Side-chain swaps in a nanobody against a bacteriophage protein

Target, a bacteriophage protein: MNVVPITGRRPEEHPKATHLPLCTVLTPELARCLEAVNSATRALRQARIPIEQTSVLDRRLFIREEDSLRLHRHFRKAIRGIRQTTYGMVTVHVVSLLDVDVAWTTPVKEQDQ

Starting binder, a nanobody (VHH): DVQLQESGGGSVQAGGSLTLSCTASGLSLYRMPTGWYRQAPGKERELIATIGPQGTPAYKDSVQGRFIITRDNTGDNTKSTVTLQMNRLKPEDTAVYYCNTFNPLRLKETWGQGTRVTVSS

The two are predicted to dock like this:
């Protein structure tokens, strides 16, 4: 086990809270996340939308900004939960779709401040 | 733990050029939105240039045409460097320059420690 504690706490230690997967058991929670992500991934591939990054545990798929219109066109009736959040230099757009979040970023311009 | 390291700062006379570089330990900057901020003495930190996941640059008006942000992927995209080429420097460009990247999987920004740029008259 190549576990390294990933805590910002100076005196406290909880080395068990690692991101490393459990060695032998697929938890029911992880299994549900994988099922949702795999189903959504297949649907996006059928719509010819490449997936740039995937977070299985967060059920989040990132796509290119240029594919967001194709996402809307193909899944208009299924898209829910539309939101935008700005993190400094980017705005993250998120929609809920097929039990996952699908997201992309756009740049923040100076005059959009 | 992810750390960004800026390099390339220093002193130069007005009209000169400097190249800043940003690299990361613990992750690659490949396809991560990355940008440069600067903070002059007594001023608020300001965003001056960004490069998107697909390489599209954007600039604050005060540096447009003088500064060029690029991302260079080394090898098989496991190590990427983001560079800020600063040309025709002016004394008002004097500041500490910070690299910042956004991790879309964790929805989290990471900051470098900064590199000082001084432009003398």
């Amino acid at each position: 086990m190549n576990v390294v504690p990933i805590t910002g706490r100076r005196p406290e230690e909880h080395p068990k809270a690692t991101h490393l997967p459990l060695c032998t058991v697929l938890t029911p929670e992880l299994a549900r996340c994988l099922e949702a992500v795999n189903s959504a991934t297949r649907a996006l591939r059928q719509a010819r939308i490449p997936i740039e990054q995937t977070s299985v545990l967060d059920r989040r798929l990132f796509i290119r900004e240029e594919d967001s219109l194709r996402l809307h066109r193909h899944f208009r009736k299924a898209i829910r939960g539309i939101r935008q959040t700005t993190y400094g230099m980017v705005t993250v757009h998120v929609v809920s779709l097929l039990d996952v979040d699908v997201a992309w970023t756009t740049p923040v311009k100076e005059q959009d401040q | 733990d992810v750390q960004l390291q800026e390099s390339g700062g220093g002193s130069v006379q007005a009209g000169g050029s400097l190249t800043l570089s940003c690299t990361a330990s613990g992750l690659s900057l490949y396809r991560m939105p990355t940008g440069w901020y600067r903070q002059a003495p007594g001023k608020e930190r300001e965003l001056i240039a960004t490069i998107g996941p697909q390489g599209t640059p954007a600039y604050k008006d005060s540096v447009q045409g003088r500064f060029i942000i690029t991302r260079d992927n080394t090898g098989d995209n496991t190590k990427s460097t983001v560079t800020l080429q600063m040309n025709r420097l002016k004394p008002e460009d004097t500041a500490v320059y910070y690299c910042n990247t956004f991790n879309p999987l964790r929805l989290k920004e990471t900051w470098g420690q900064g590199t000082r740029v001084t432009v003398s008259s």

The site lay mainly on the target's strands. It included a largely nonpolar patch (Tyr87, Val90, Val92 and the loop residue Met89) and a more polar region (Glu52, Gln53, Arg60 and Arg64) around Phe62. Residues are numbered sequentially along each chain, not by an antibody scheme, and belong to the binder unless assigned to the target. Nothing was measured in the laboratory: all structures and effects on binding were model predictions.

Mutant 1. Pro33Gln in CDR1 was combined with Leu105Arg and Leu107Glu in CDR3. In the starting design, Pro33 touched target Val90, Leu105 touched target Gln53, and Leu107 lay against target Arg60 and Tyr87. The mutant was predicted to bind far worse and was dropped. It could not be placed reliably on the target. Making three nonpolar contact residues polar or charged probably cost packing, although no single swap could be blamed.

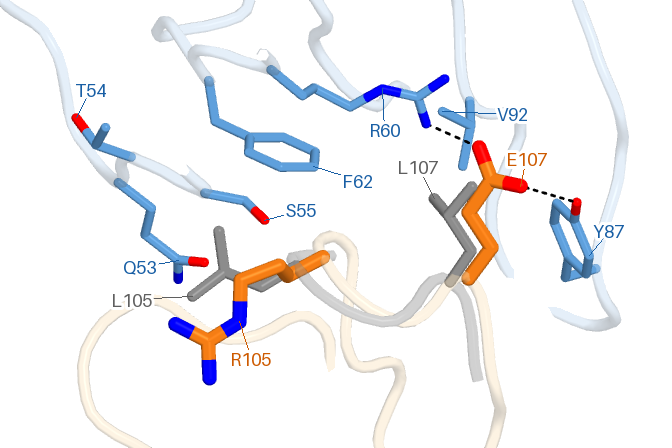
Leu107Glu and Leu105Arg are shown near target Gln53, Arg60, Phe62 and Tyr87, with old side chains in gray, new ones in orange and target residues in blue. Each close-up shows one of several predicted models, with close polar atoms joined by dashes; the text counts only contacts that most of the models share.

Mutant 2. Ala58Asn in CDR2 and Pro104Ile in CDR3 were made in the starting design, where Ala58 had no consistent partner and Pro104 rested on target Phe62. The pair was computed to be favorable, and this mutant became the current lead. Asn58 reached target Pro107, Ile104 touched target Gln53 as well as Phe62, and Leu105 also gained target Phe62. The broader packing plausibly explained the gain, to which either swap could have contributed.

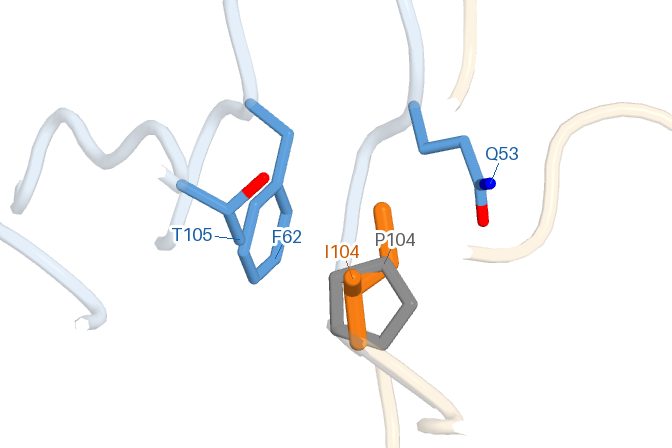
Pro104Ile is shown with target Gln53, Phe62 and Thr105.

Mutant 3. Thr50Pro and Asn58His replaced CDR2 residues that touched target Met89 and Pro107, respectively. The modelled interaction got weaker, and the current lead was kept. Both new residues only grazed those partners, and Ile104 lost target Gln53. Proline restricts the backbone and lacks an amide hydrogen, so it may have distorted this segment, but its effect was not isolated.

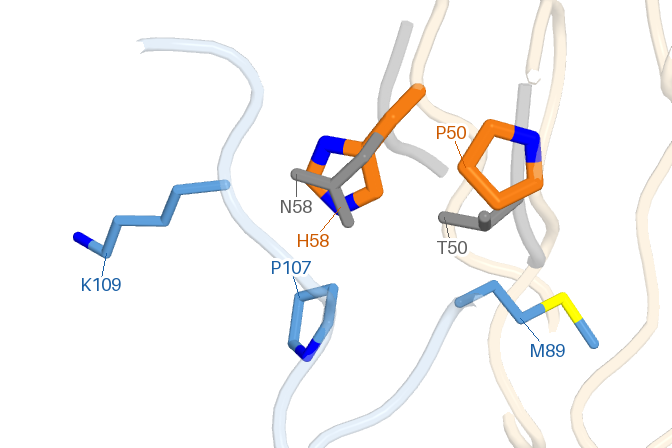
Thr50Pro and Asn58His are shown with target Met89, Pro107 and Lys109.

Mutant 4. Pro33Met and Leu105Gln altered the proline on target Val90 and the leucine on target Gln53 and Phe62. The calculation disfavored the pair, which was not retained. Met33 spread over target Met89, Val90 and Pro107, while Gln105 exchanged packing for a hydrogen bond to target Gln53. Despite some new contacts elsewhere, Asn58 lost target Pro107 and Tyr37 lost its hydrogen bond to the backbone of target Met89. These losses apparently outweighed the added packing.

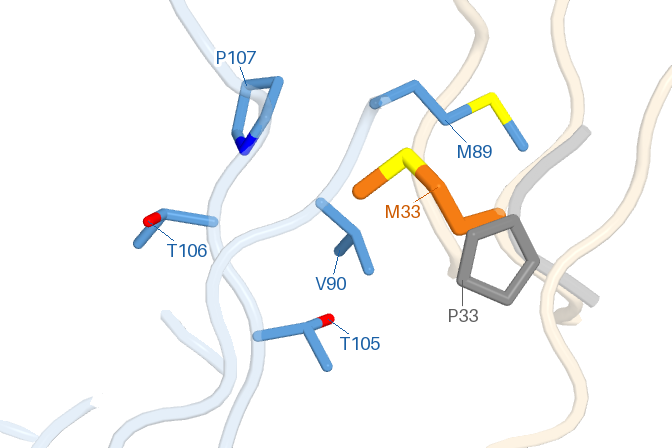
Pro33Met is shown with target Met89, Val90 and Pro107.

Mutant 5. Pro53Ser, Asn58Tyr and Leu107Ile were introduced together. Pro53 in CDR2 had brushed target Thr105, Asn58 had touched target Pro107, and Leu107 had covered target Tyr87 and Val92. The swaps were predicted to weaken binding greatly and were discarded. Ser53 had no stable contact, Tyr58 shifted to target Lys109, Ile107 kept only target Tyr87, and Leu105 lost target Phe62. Thinner nonpolar packing by CDR3 was a possible cause.

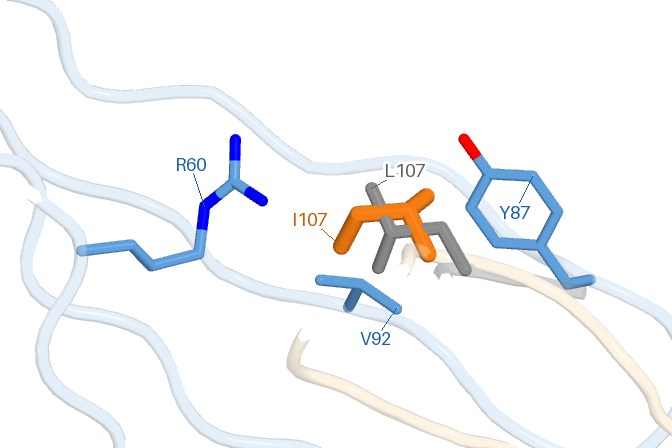
Leu107Ile is shown with target Arg60, Tyr87 and Val92.

Mutant 6. Thr101Ser and Leu107Met changed a CDR3 threonine that scarcely reached target Met89 and the leucine on target Tyr87 and Val92. Predicted binding was essentially unchanged, so the current lead stood. Ser101 remained marginal, and Met107 kept both of leucine's partners while adding target Arg60. A flexible nonpolar chain seemed an adequate substitute for leucine here.

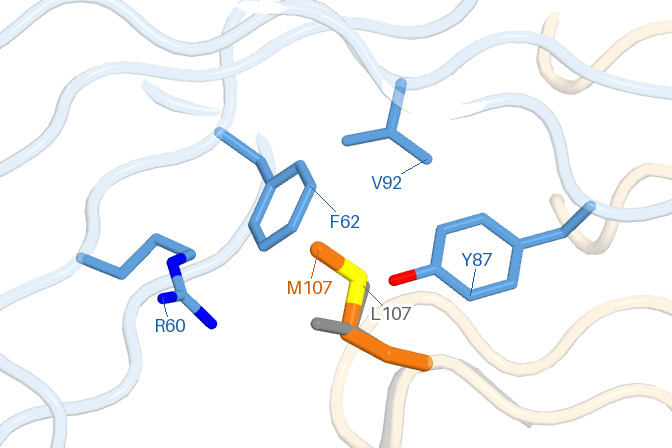
Leu107Met is shown with target Arg60, Phe62, Tyr87 and Val92.

Mutant 7. Gln54Tyr and Leu105Trp put aromatic rings in place of a CDR2 glutamine on target Arg64 and the leucine on target Gln53 and Phe62. The result was computed to be highly unfavorable and was set aside. Both residues kept the earlier partners and added hydrogen bonds, Tyr54 to target Glu52 and Trp105 to target Gln53. However, Ile104 lost target Gln53 and Leu107 lost target Val92. The rings may have displaced their neighbors, but the contacts did not explain so large a penalty.

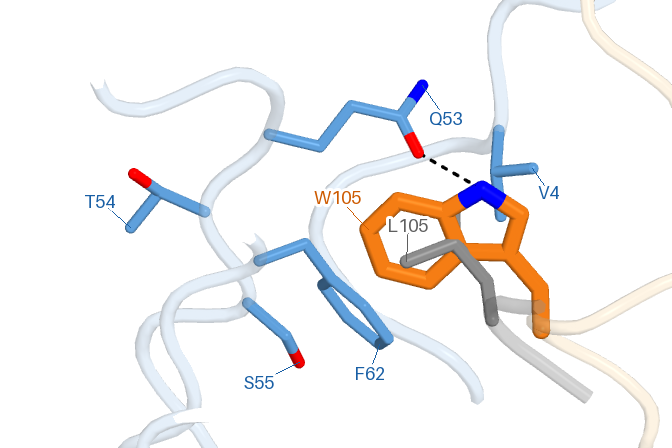
Leu105Trp is shown with target Gln53, Ser55 and Phe62.

Mutant 8. Asn58Tyr was paired with Phe102Gln. Asn58 had touched target Pro107, and Phe102 in CDR3 had sat against target Tyr87, Val90 and Val92. This mutant was predicted to bind worse and was not carried forward. Tyr58 touched target Pro107 and Lys109. Gln102 hydrogen-bonded to the backbone of target Tyr87 and Met89 but left both valines, and Ile104 and Leu105 lost target Gln53. The polar bonds probably failed to repay the lost aromatic packing, although Tyr58, also present in mutant 5, may have shared the blame.

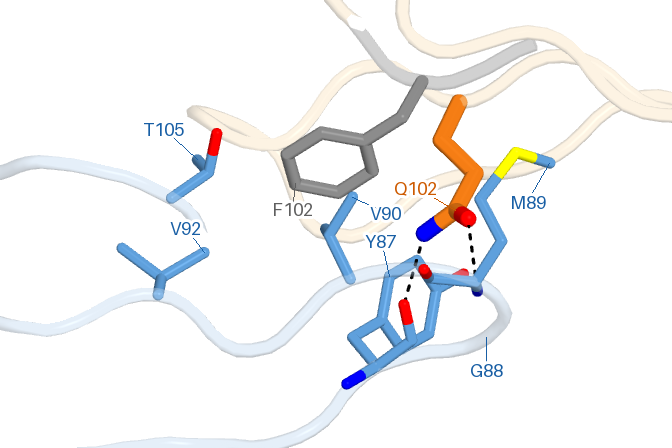
Phe102Gln is shown with target Tyr87, Met89, Val90 and Val92.

Mutant 9. Asn58Arg, Leu107Met and Glu109Gln were combined. Asn58 had contacted target Pro107, Leu107 target Tyr87 and Val92, and Glu109 in CDR3 target Tyr87. The modelled interaction was about as strong as before, and the current lead was retained. All three positions kept their partners, Met107 again added target Arg60, and Ile104 lost target Gln53. The negative charge at position 109 appeared dispensable, at least in this combination.

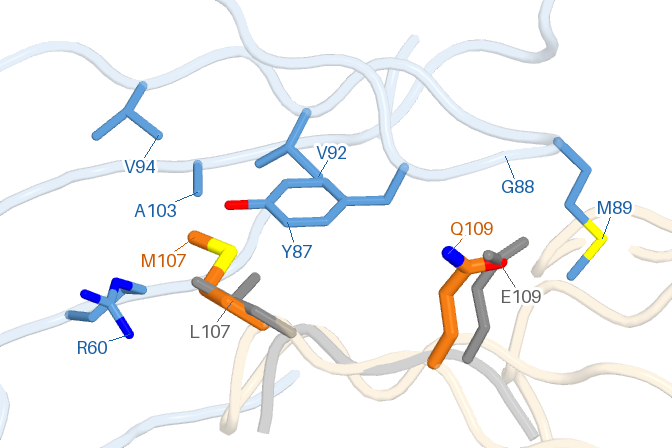
Leu107Met and Glu109Gln are shown with target Arg60, Tyr87 and Val92.

Mutant 10. Thr50Ile and Leu107Asn replaced the threonine on target Met89 and the leucine on target Tyr87 and Val92. Together they were predicted to weaken binding, and neither was kept. Ile50 reached target Met89 and Pro107, but Asn107 lost target Val92. Tyr37 also gave up its hydrogen bond to the target Met89 backbone, and Ile104 left target Gln53. A polar residue may have suited position 107 poorly, or Ile50 may have disturbed its surroundings.

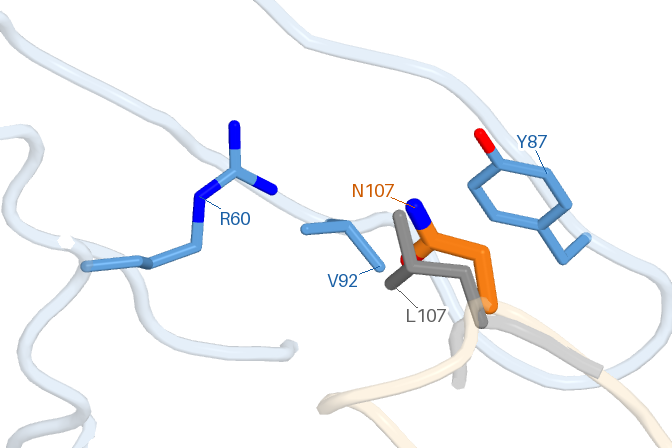
Leu107Asn is shown with target Arg60, Tyr87 and Val92.

Mutant 11. Pro33Gly and Leu105Ala shortened the residues that met target Val90 and target Gln53 and Phe62, respectively. The mutant was strongly disfavored by the calculation and was dropped. No dependable bound arrangement emerged. Both swaps removed nonpolar surface, and glycine may also have loosened CDR1.

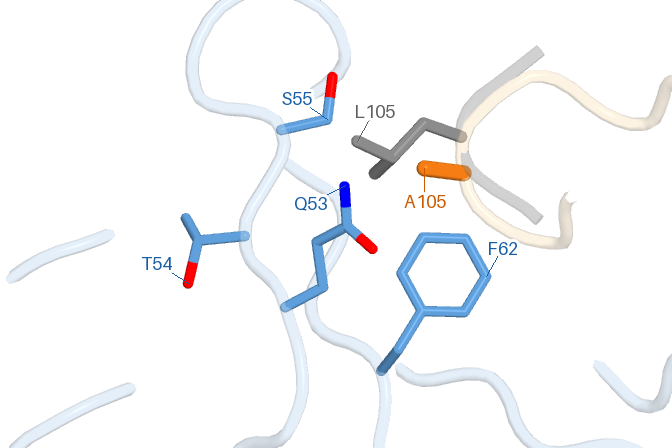
Leu105Ala is shown with target Gln53, Ser55 and Phe62.

Mutant 12. Phe102Tyr, Leu107Gly and Glu109Tyr changed three residues around target Tyr87. Phe102 had also touched target Val90 and Val92, sharing the latter with Leu107. Predicted binding became far weaker, leaving the current lead in place. The complex was too uncertain for contacts to be assigned. Removal of the leucine side chain and a new hydroxyl beside the target valines were both plausible causes.

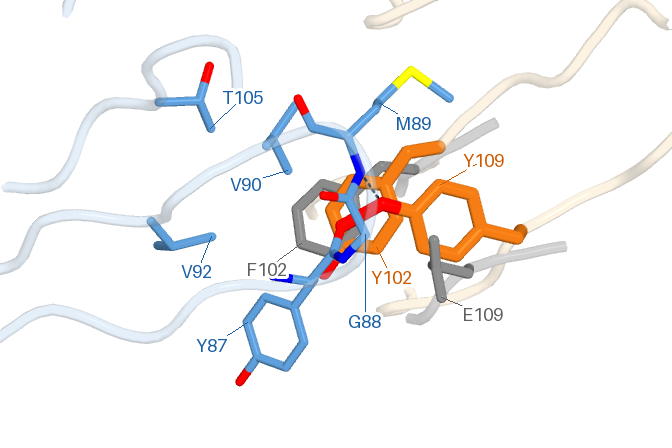
Phe102Tyr and Glu109Tyr are shown with target Tyr87, Val90 and Val92.

Mutant 13. Ile104Arg alone replaced the isoleucine that lay against target Gln53 and Phe62. The swap was predicted to strengthen binding, and the mutant became the current lead. Arg104 formed a salt bridge with target Glu52, hydrogen-bonded to target Gln53 and packed against target Phe62 and Thr105. Leu105 traded target Phe62 for target Ser55, and Leu107 gained target Arg60. Arginine probably suited this mixed surface because its long stem preserved packing while its charged tip reached polar partners.

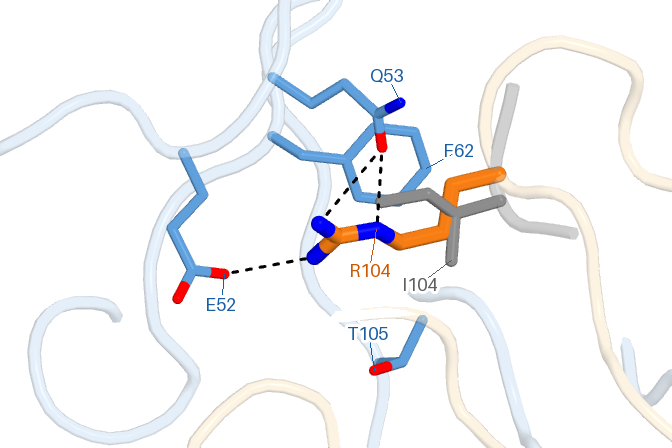
Ile104Arg is shown with target Glu52, Gln53, Phe62 and Thr105.

Mutant 14. Arg104His exchanged the arginine that engaged target Glu52, Gln53, Phe62 and Thr105. The modelled interaction got much weaker, so arginine stayed. His104 kept the hydrogen bond to target Gln53 and the contact with target Phe62, but lost the salt bridge and target Thr105. Because histidine is shorter and mostly neutral, this single swap suggested that reach, charge or both mattered here.

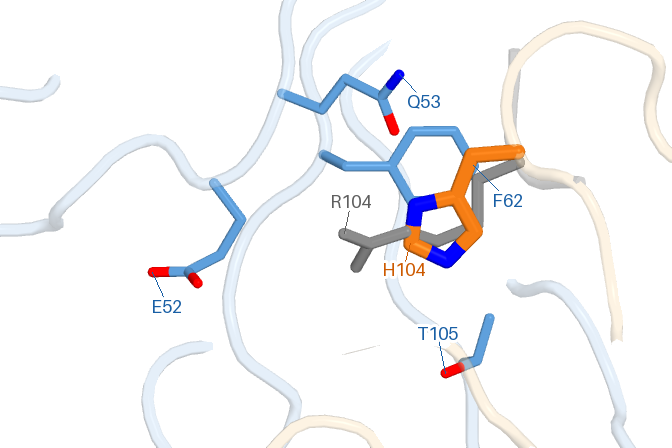
Arg104His is shown with target Glu52, Gln53, Phe62 and Thr105.

Mutant 15. Pro53Val changed a residue that only skimmed target Glu52 and Thr105. It was computed to be roughly neutral, and the current lead was unchanged. Val53 made the same faint contacts, consistent with a position at the edge of the interface.

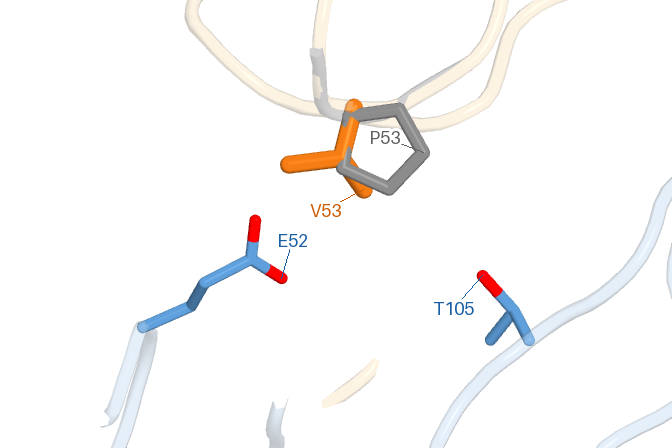
Pro53Val is shown with target Glu52 and Thr105.

Mutant 16. Arg31Tyr, Pro53Val and Glu109Gln were made together. Arg31 in CDR1 had formed a salt bridge with target Glu52, Pro53 had skimmed target Glu52 and Thr105, and Glu109 had rested on target Tyr87. The calculation favored this mutant, which became the current lead. Tyr31 hydrogen-bonded to the backbone of target Glu52 and packed against target Glu52 and Gln53. Val53 and Gln109 made only glancing contacts, while Leu105 lost target Ser55 and Leu107 lost target Arg60. With Arg104 already paired to target Glu52, a ring may have been more useful than a second positive charge. The neutral results of mutants 9 and 15 fitted that reading, but Arg31Tyr was never tested alone.

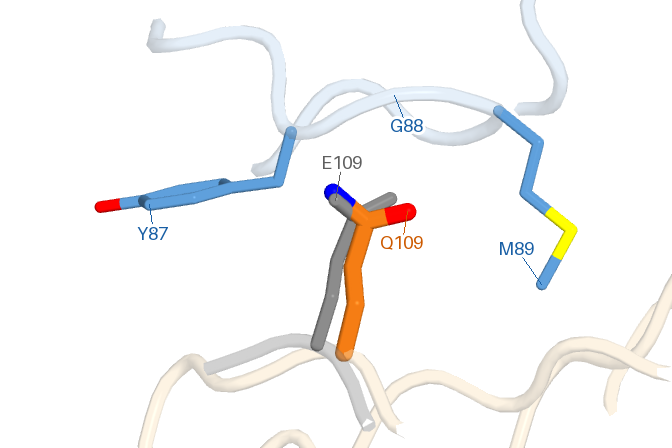
Glu109Gln is shown with target Tyr87, Gly88 and Met89.

Mutant 17. Gly35Asn, Arg104Lys and Leu107Tyr were combined. Gly35 in CDR1 had grazed target Met89, Arg104 had engaged target Glu52, Gln53, Phe62 and Thr105, and Leu107 had touched target Tyr87. The mutant was predicted to bind far worse and was discarded. Its position on the target could not be established. Lysine kept the charge but lacked arginine's broad hydrogen-bonding group, and added bulk at 35 or 107 may have caused crowding; these possibilities were not separated.

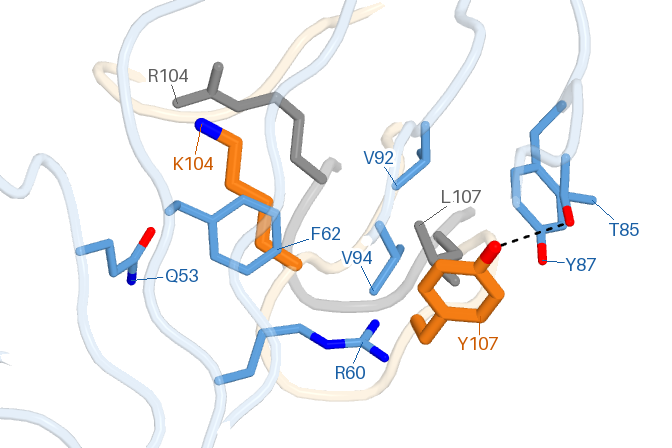
Leu107Tyr and Arg104Lys are shown with target Gln53, Arg60, Phe62 and Tyr87.

The best design overall was mutant 16, which was predicted to bind far better than the starting nanobody, with a confidently modelled interface. It carried Arg31Tyr, Pro53Val, Ala58Asn, Pro104Arg and Glu109Gln.

Final sequence: DVQLQESGGGSVQAGGSLTLSCTASGLSLYYMPTGWYRQAPGKERELIATIGVQGTPNYKDSVQGRFIITRDNTGDNTKSTVTLQMNRLKPEDTAVYYCNTFNRLRLKQTWGQGTRVTVSS

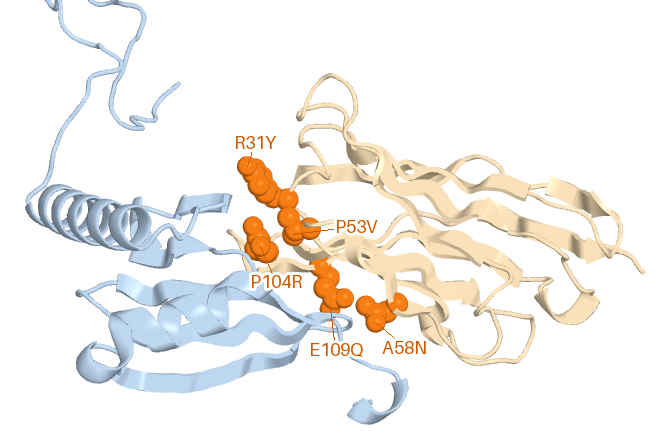
The whole final complex is shown with the target in pale blue, the binder in pale orange and the side chains that differ from the start as orange spheres.

On the target's nonpolar patch, the predictions favored matching nonpolar side chains: Phe102 over target Tyr87, Val90 and Val92, Pro33 on target Val90, and leucine or methionine at 107 against target Tyr87. Framework Leu47 and CDR2 Thr50 covered target Met89, and Asn58 met target Pro107. Around target Glu52 and Gln53, they favored side chains able both to pack and to hydrogen-bond, most clearly the long, positive Arg104 and probably Tyr31, with Leu105 alongside. Valine at 53 and glutamine at 109 were tolerated. The predictions argued against histidine at 104 and, from combined swaps only, against replacing Pro33, Thr50, Phe102 or Leu105, or placing a tiny or polar residue at 107. Extra contacts did not help predicted binding when existing nonpolar packing was broadly disturbed to make them.